A helical surface that mixes greasy side chains with charged ones poses two problems for a binder: it must cover the nonpolar atoms, and it must leave each nearby charge either a partner or access to water. The site here, on a phage tail assembly protein (possibly a single domain of it), was such a surface.

The target sequence: MANEVSGAAGATSTSRVFELERPFEYRGARYHSLTAREPKVRDLREFLKNVDRDSIAAMEKVLSNLTEVDEKIIAEMSIPDFAVMKKWFEGFLKPMISDSED

The starting design, an 81-residue minibinder: LNMREKLKLLLFESRALLAELSDMAANGAGVSDESRQAYRDVTEIVGAGEKESRVDQPLLTKVIAAFRQILAAVEETEAAN

This is the structural model for those sequences.
Amino acid sequence: MANEVSGAAGATSTSRVFELERPFEYRGARYHSLTAREPKVRDLREFLKNVDRDSIAAMEKVLSNLTEVDEKIIAEMSIPDFAVMKKWFEGFLKPMISDSED
Amino acid sequence: LNMREKLKLLLFESRALLAELSDMAANGAGVSDESRQAYRDVTEIVGAGEKESRVDQPLLTKVIAAFRQILAAVEETEAAN
């Protein structure tokens, strides 16, 4: 997944709309898409607080904050839809890991 | 993320937070005794983690706890100043 902040003078934060392959229902509301803001350093720090063996819970929390929906709503996503959002978030982290080699 | 990648991120962010606390103190922020102790403890844990050639779950857990400590110290210091 690529971050496409290019070509614009003074690139700005962007939201991304995730169209769900498997829309779901939670407490009478039906979710067809989720809109997530671009992550900031504070979102990474929140994720890292709980990144131990319960990485799913840490991911649910950060996606909840980015989409402004409750963690319980995130928990109802299909696994394929969740994985798309997870890979998108992780794409912001990978350059920090691989580019600062040793 | 595999365990090594998680560790690298945690160590990187912990160092950034240690520097933030140090910078705030250098600019006159009041830093509690608790936060000063966290700075010292986290500095040792992060340094040890950076030297480890093998990554296992006990190491990762220890560094996560250290990360939480220094993050809390920075947040406390920001709130108090």
């Amino acid at each position: 997944m690529a971050n496409e902040v290019s070509g614009a003078a003074g690139a700005t934060s962007t939201s991304r709309v995730f169209e769900l392959e498997r829309p779901f229902e939670y407490r009478g509301a039906r979710y067809h898409s989720l809109t997530a803001r671009e992550p900031k350093v504070r979102d990474l720090r929140e994720f890292l607080k709980n990144v131990d063996r319960d990485s799913i819970a840490a991911m649910e929390k950060v996606l909840s904050n980015l989409t402004e929906v409750d963690e319980k709503i995130i928990a109802e996503m299909s696994i394929p839809d969740f994985a798309v959002m997870k890979k998108w978030f992780e794409g912001f982290l990978k350059p920090m890991i691989s580019d600062s080699e040793d | 993320l595999n365990m090594r990648e998680k560790l690298k991120l945690l160590l990187f962010e912990s160092r950034a937070l240690l520097a933030e606390l140090s910078d705030m103190a250098a600019n006159g922020a009041g830093v509690s005794d608790e936060s000063r102790q966290a700075y010292r403890d986290v500095t040792e844990i992060v340094g040890a983690g950076e030297k480890e050639s093998r990554v296992d779950q006990p190491l990762l857990t220890k560094v996560i706890a250290a990360f939480r400590q220094i993050l809390a110290a920075v947040e406390e210091t920001e709130a108090a100043n």

All structures and effects described here came from computational prediction, and none was confirmed by experiment.

At the start, the binder's first helix lay across the target's Leu44, Leu48, Leu93, Met96 and Ile97 and formed salt bridges to its Arg45. The third helix met the target between Arg45 and Asp52. Each variant was made from the best design so far and compared with it.

The first variant, with isoleucine in place of both Lys6 and Ala16, was computed to be favorable. Lys6 had packed against the target's Val51 and hydrogen-bonded to its Ser55, while Ile6 kept only the packing. Position 16, also on the first helix, just grazed target Arg45 before and after, and binder Leu1 gained contact with target Glu90. Neither substitution could be credited separately, and both were carried forward.

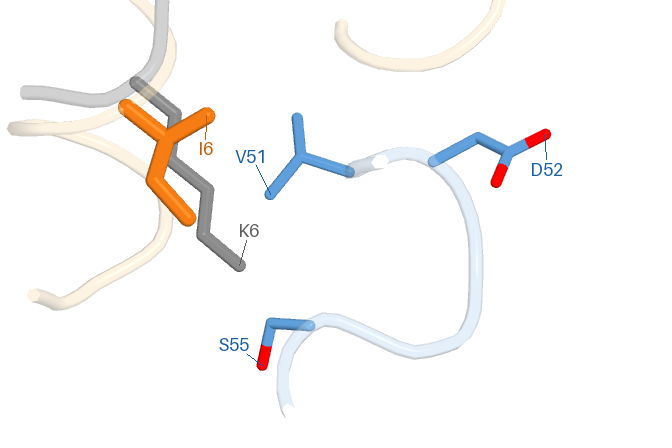
Isoleucine (orange) in place of Lys6 (gray), with the target's Val51, Asp52 and Ser55 in blue. Each close-up shows one of several predicted models, with close polar atoms joined by dashes; the text follows the consensus of the predictions, so the two can differ.

Isoleucine in place of Glu5 was computed to be unfavorable. In the best design so far, this glutamate formed a salt bridge with target Lys94 and rested against target Ile97. Isoleucine scarcely reached either, suggesting that both the charge and the reach of glutamate were useful. Glu5 stayed.

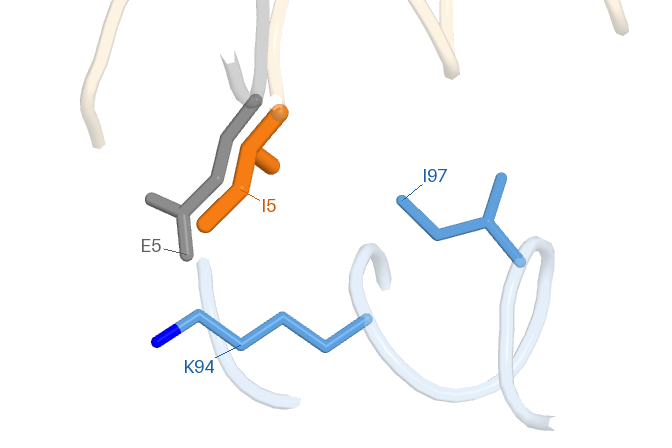
Isoleucine in place of Glu5, beside the target's Lys94 and Ile97.

With arginine in place of Phe12, the computed effect was favorable, and the substitution was kept. Both side chains lay against target Met96, so the contacts did not explain the gain. Arginine can pack with its hydrocarbon stem while its charged tip stays in water, which may have suited a spot near the target's acidic tail.

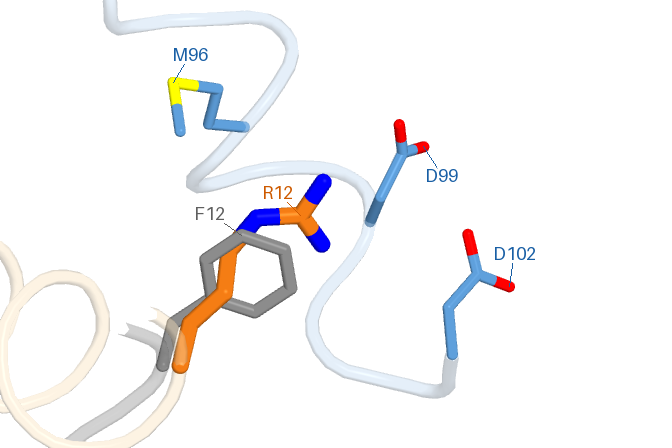
Arginine in place of Phe12, with the target's Met96, Asp99 and Asp102.

Arginine in place of both Glu5 and Lys8 was computed to be strongly unfavorable. Glu5 had leaned on target Ile97, and Lys8 had brushed that residue and target Ser100. The variant could not be placed reliably on the target and was dropped. Reversing a charge near the target's Lys94 was a plausible cause, although the two substitutions were not separated.

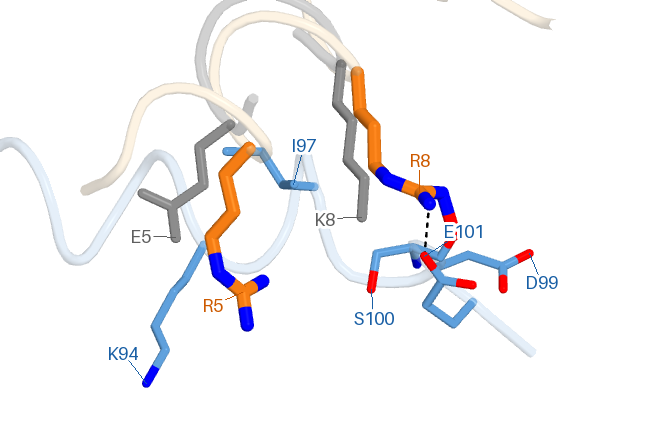
Arginines in place of Glu5 and Lys8, near the target's Lys94, Ile97, Ser100 and Glu101.

Phenylalanine in place of Leu10 had a strongly unfavorable computed effect. Leu10 had sat against target Leu48, in the nonpolar middle of the site, and with phenylalanine no dependable binding arrangement emerged. Both residues are hydrophobic, so the likely difficulty was fitting a larger, rigid ring. Leucine remained.

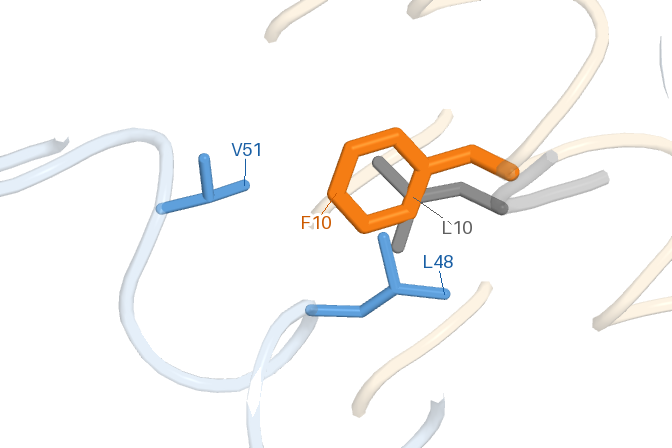
Phenylalanine in place of Leu10, next to the target's Leu48 and Val51.

On the third helix, glutamate in place of Phe67 together with aspartate in place of Arg68 was computed to be highly unfavorable. Phe67 had covered the target's Arg45, Leu48 and Lys49. Arg68 had lain along target Lys49, hydrogen-bonded to its backbone and formed a salt bridge with target Asp52. The variant had no trustworthy placement and was set aside. Losing the aromatic surface, bringing acids near that aspartate, or both could have been responsible.

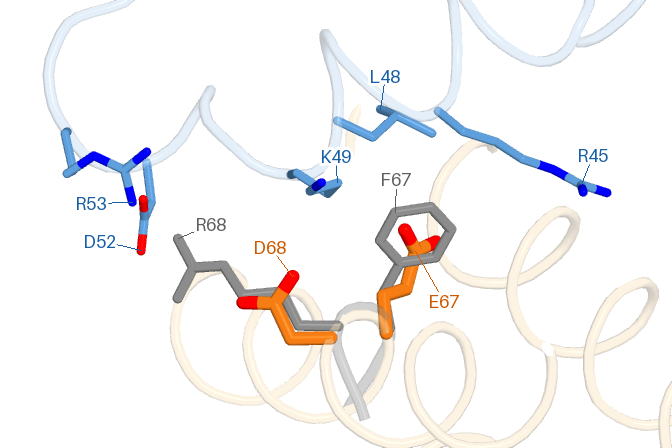
Glutamate and aspartate in place of Phe67 and Arg68, overlaid on the earlier design's pose, with the target's Arg45, Leu48, Lys49, Asp52 and Arg53.

A variant combining methionine in place of Leu1 with isoleucine in place of Leu10 was computed to be unfavorable and was not kept. Leu1, in the loop at the binder's N-terminus, had touched target Glu90 and made a backbone hydrogen bond to it. Met1 lost that bond while reaching target Leu93 as well, and Ile10 still met target Leu48. Binder Lys8 and Leu71 gained contacts with target Glu101 and Arg45, respectively. The lost bond may have outweighed these additions.

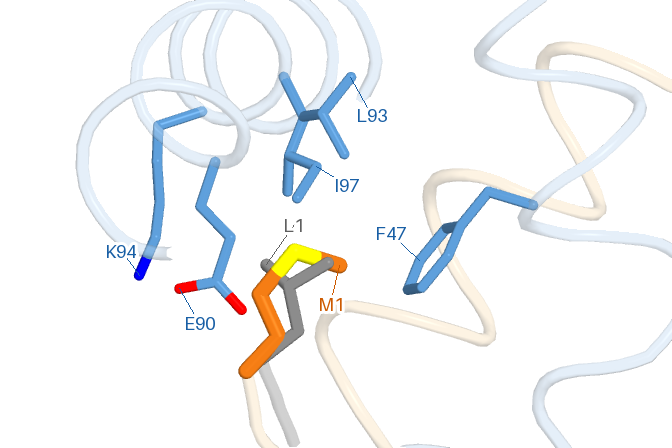
Methionine in place of Leu1, among the target's Phe47, Glu90, Leu93, Lys94 and Ile97.

Proline in place of Leu17 was computed to be very unfavorable. Leucine had rested on target Arg45, whereas the variant's position on the target was uncertain. Proline lacks the amide hydrogen that a helix needs for its backbone bonds, so it probably distorted the first helix. Leu17 was retained.

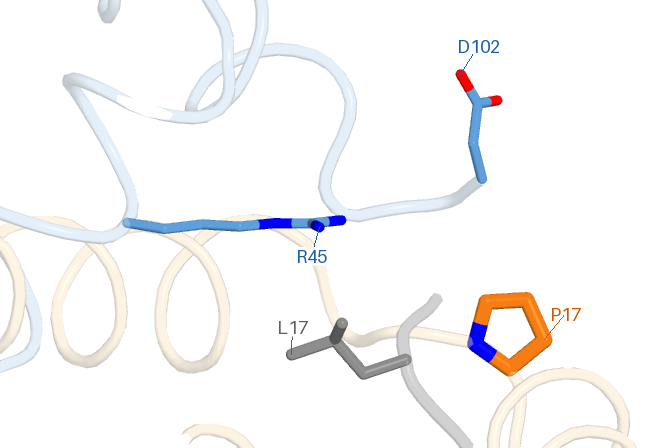
Proline in place of Leu17, superimposed on the earlier design's pose, with the target's Arg45 and Asp102.

For tryptophan in place of both Leu1 and Glu20, the computed result was strongly unfavorable. Leu1 had engaged target Glu90, and Glu20 had paired with the charge of target Arg45. No reliable complex was predicted, and the variant was discarded. Either bulk at the terminus or loss of the salt bridge might have contributed.

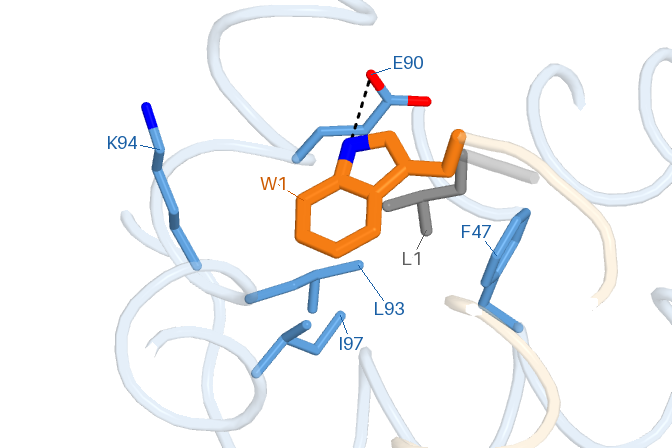
Tryptophan in place of Leu1, with the target's Phe47, Glu90, Leu93, Lys94 and Ile97.

Tryptophan in place of Leu9 was computed to be unfavorable by a wide margin. Leu9 had nestled among the target's Leu44, Leu48, Leu93, Met96 and Ile97, bridging two helices. The variant found no convincing fit, most likely because this hydrophobic pocket could not hold an indole ring. Leu9 stayed.

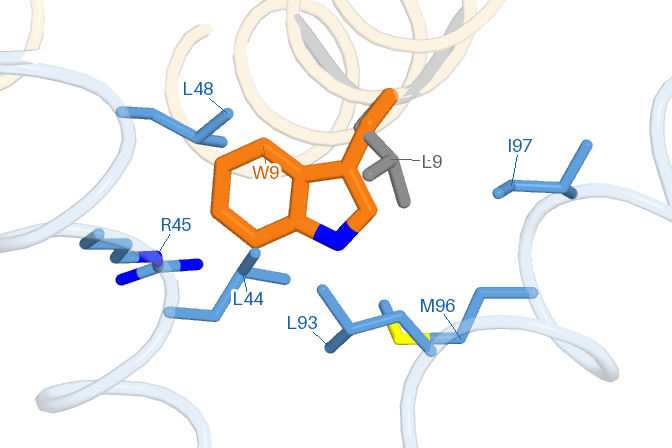
Tryptophan in place of Leu9, laid onto the earlier design's pose, amid the target's Leu44, Leu48, Leu93, Met96 and Ile97.

Methionine in place of Lys8, paired with isoleucine in place of Leu17, was computed to be about neutral. Met8 settled against target Ile97, which lysine had only skimmed, and Ile17 preserved the contact with target Arg45. Meanwhile binder Leu71 lost touch with target Lys49. Small gains and losses may have cancelled, and neither substitution was carried forward.

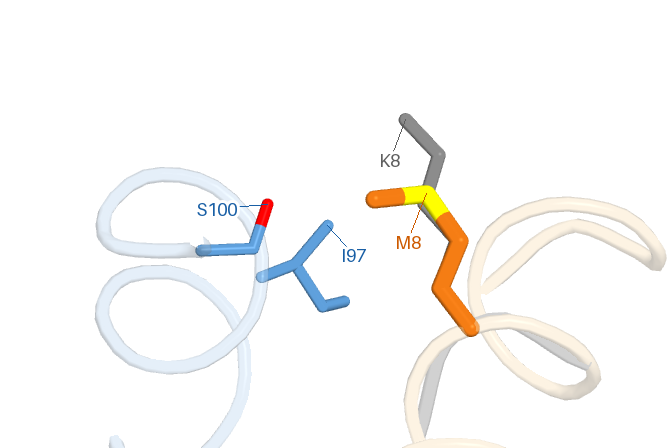
Methionine in place of Lys8, beside the target's Ile97 and Ser100.

Phenylalanine in place of Leu1 was computed to be strongly unfavorable and was dropped. It preserved the packing and backbone hydrogen bond with target Glu90 and added the target's Leu93, Lys94 and Ile97. These contacts did not account for the result, a reminder that touching more residues need not improve predicted binding.

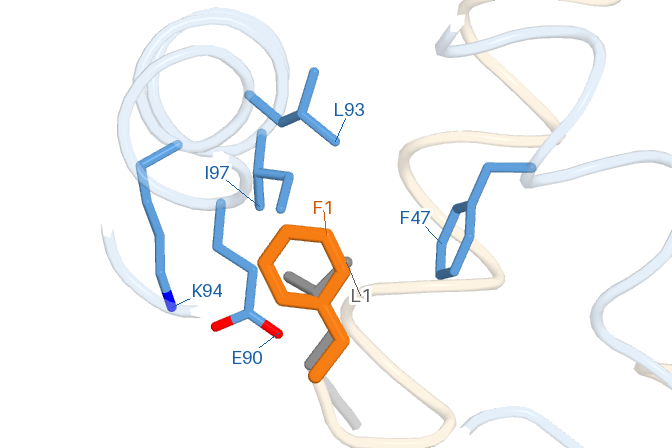
Phenylalanine in place of Leu1, near the target's Phe47, Glu90, Leu93, Lys94 and Ile97.

Alanine in place of Leu1 gave a strongly unfavorable computed outcome. Alanine could in principle make the same backbone bond to target Glu90, yet the binder could no longer be positioned with confidence. Since smaller and larger replacements had both fared poorly, leucine's particular size and shape seemed to matter, and it remained.

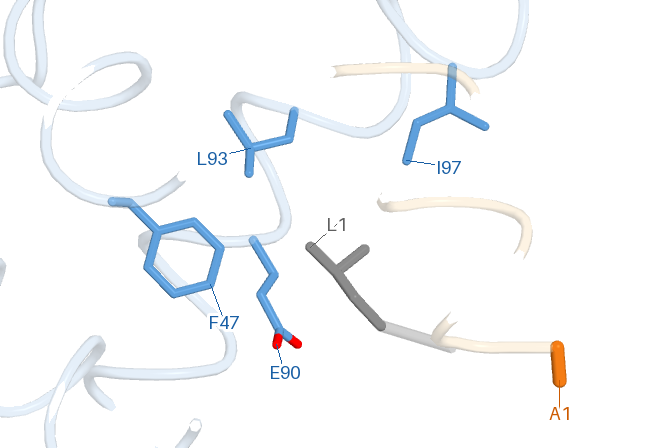
Alanine in place of Leu1, overlaid on the earlier design's pose, with the target's Phe47, Glu90, Leu93 and Ile97.

Glycine in place of Ile64 was computed to be strongly favorable, and this variant became the best design so far. Isoleucine had pressed against the target's Val51 and Asp52, whereas glycine hardly reached the aspartate. Along the same third helix, however, binder Gln57 gained a hydrogen bond to the backbone of target Asp52, and binder Leu60 packed against that residue. Binder Leu1 also picked up target Phe47, while binder Leu9 lost target Met96. Glycine usually destabilizes a helix, but here removing a side chain may have let its neighbors settle closer to the target.

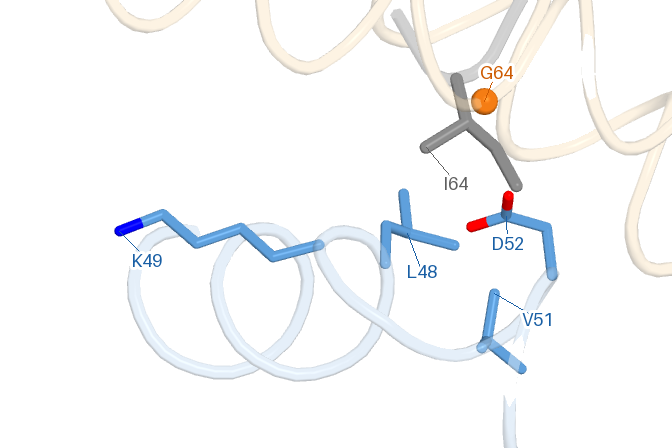
Glycine in place of Ile64, with the target's Leu48, Lys49, Val51 and Asp52.

With proline in place of Glu13, the design was computed to be far less favorable, so glutamate stayed. Glu13 had packed against the target's Leu44 and Leu48 and formed a salt bridge with its Arg45; proline kept only Leu48. Elsewhere on the binder, Leu1 lost its bond to target Glu90, Leu9 lost target Leu48, and Leu17 lost target Arg45. Such scattered losses suggested a disturbed helix as well as a missing charge.

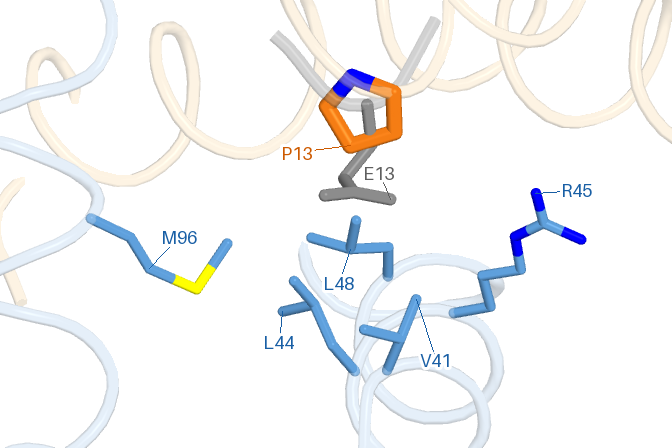
Proline in place of Glu13, among the target's Val41, Leu44, Arg45, Leu48 and Met96.

Histidine in place of Thr61 made little computed difference and was not kept. Threonine, on the third helix, had been at the edge of contact with target Asp52. Histidine hydrogen-bonded to it and lay against target Arg53. A surface hydrogen bond replaces bonds to water, which may be why it added so little.

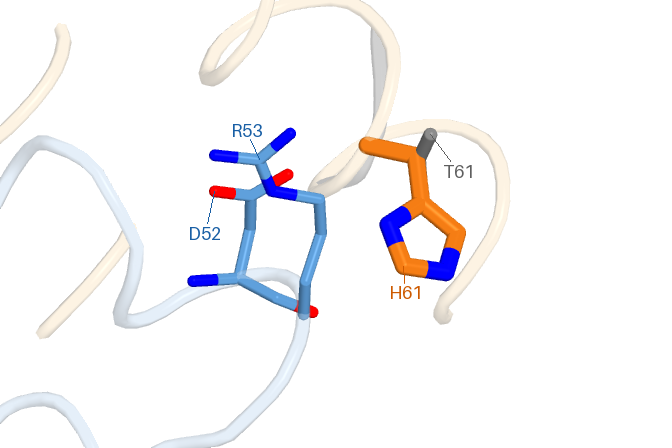
Histidine in place of Thr61, next to the target's Asp52 and Arg53.

Asparagine in place of Ile6 was computed to be roughly neutral. Both side chains met target Val51. Binder Leu10 now touched that valine too, and binder Leu1 exchanged the target's Phe47 for its Ile97. Ile6 stayed, although at this stage the position apparently did not need a hydrophobic residue.

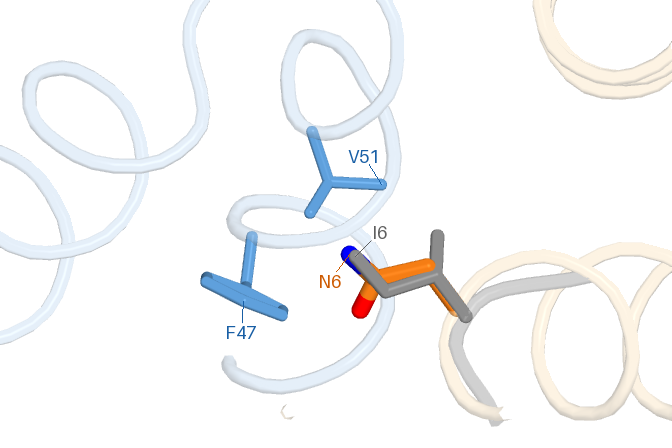
Asparagine in place of Ile6, beside the target's Phe47 and Val51.

Isoleucine in place of Leu10, on its own, left the computed outcome essentially unchanged, and leucine was retained. Either isomer packed against target Leu48. This pointed to methionine as the liability in the earlier Met1 and Ile10 pair, though the design had since acquired Gly64.

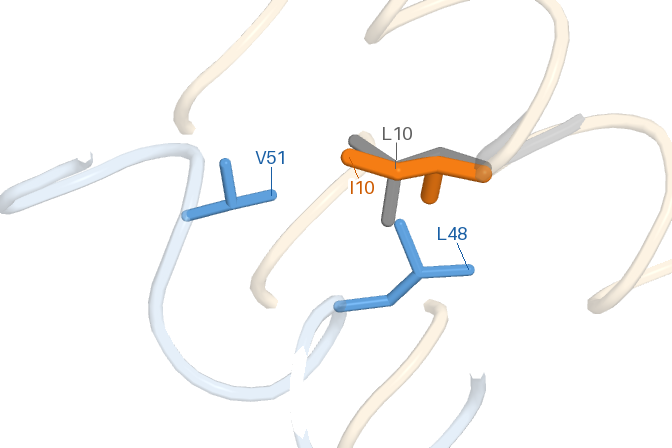
Isoleucine in place of Leu10, with the target's Leu48 and Val51.

The best design overall carried isoleucine in place of Lys6 and Ala16, arginine in place of Phe12, and glycine in place of Ile64. It was computed to be far more favorable than the start, with a confidently predicted interface.

Its sequence: LNMREILKLLLRESRILLAELSDMAANGAGVSDESRQAYRDVTEIVGAGEKESRVDQPLLTKVGAAFRQILAAVEETEAAN

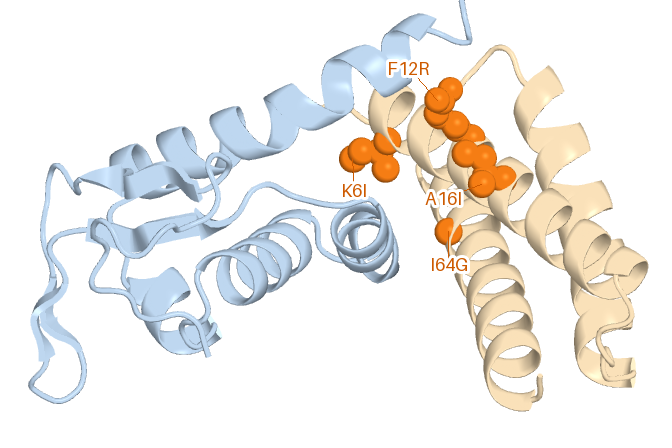
The whole final complex, with the target in pale blue, the binder in pale orange and the side chains that differ from the start as orange spheres.

Taken together, the predictions favored a binder with closely fitted aliphatic side chains on the target's nonpolar patch: leucine at position 9, leucine or isoleucine at 10, and leucine at the N-terminus. Around these they favored complementary charges, with binder Glu5 facing target Lys94 and binder Glu13 and Glu20 facing target Arg45. Arginine was preferred to phenylalanine at position 12. On the third helix, they favored an aromatic Phe67 and a positive Arg68, tested only as a pair, and glycine over isoleucine at 64, opposite target Asp52. Binder positions 6 and 61 tolerated the polar replacements tried. The predictions disfavored aromatic rings at 1, 9 and 10, alanine at 1, loss of the acid at 5, paired acids at 67 and 68, and proline within the first helix.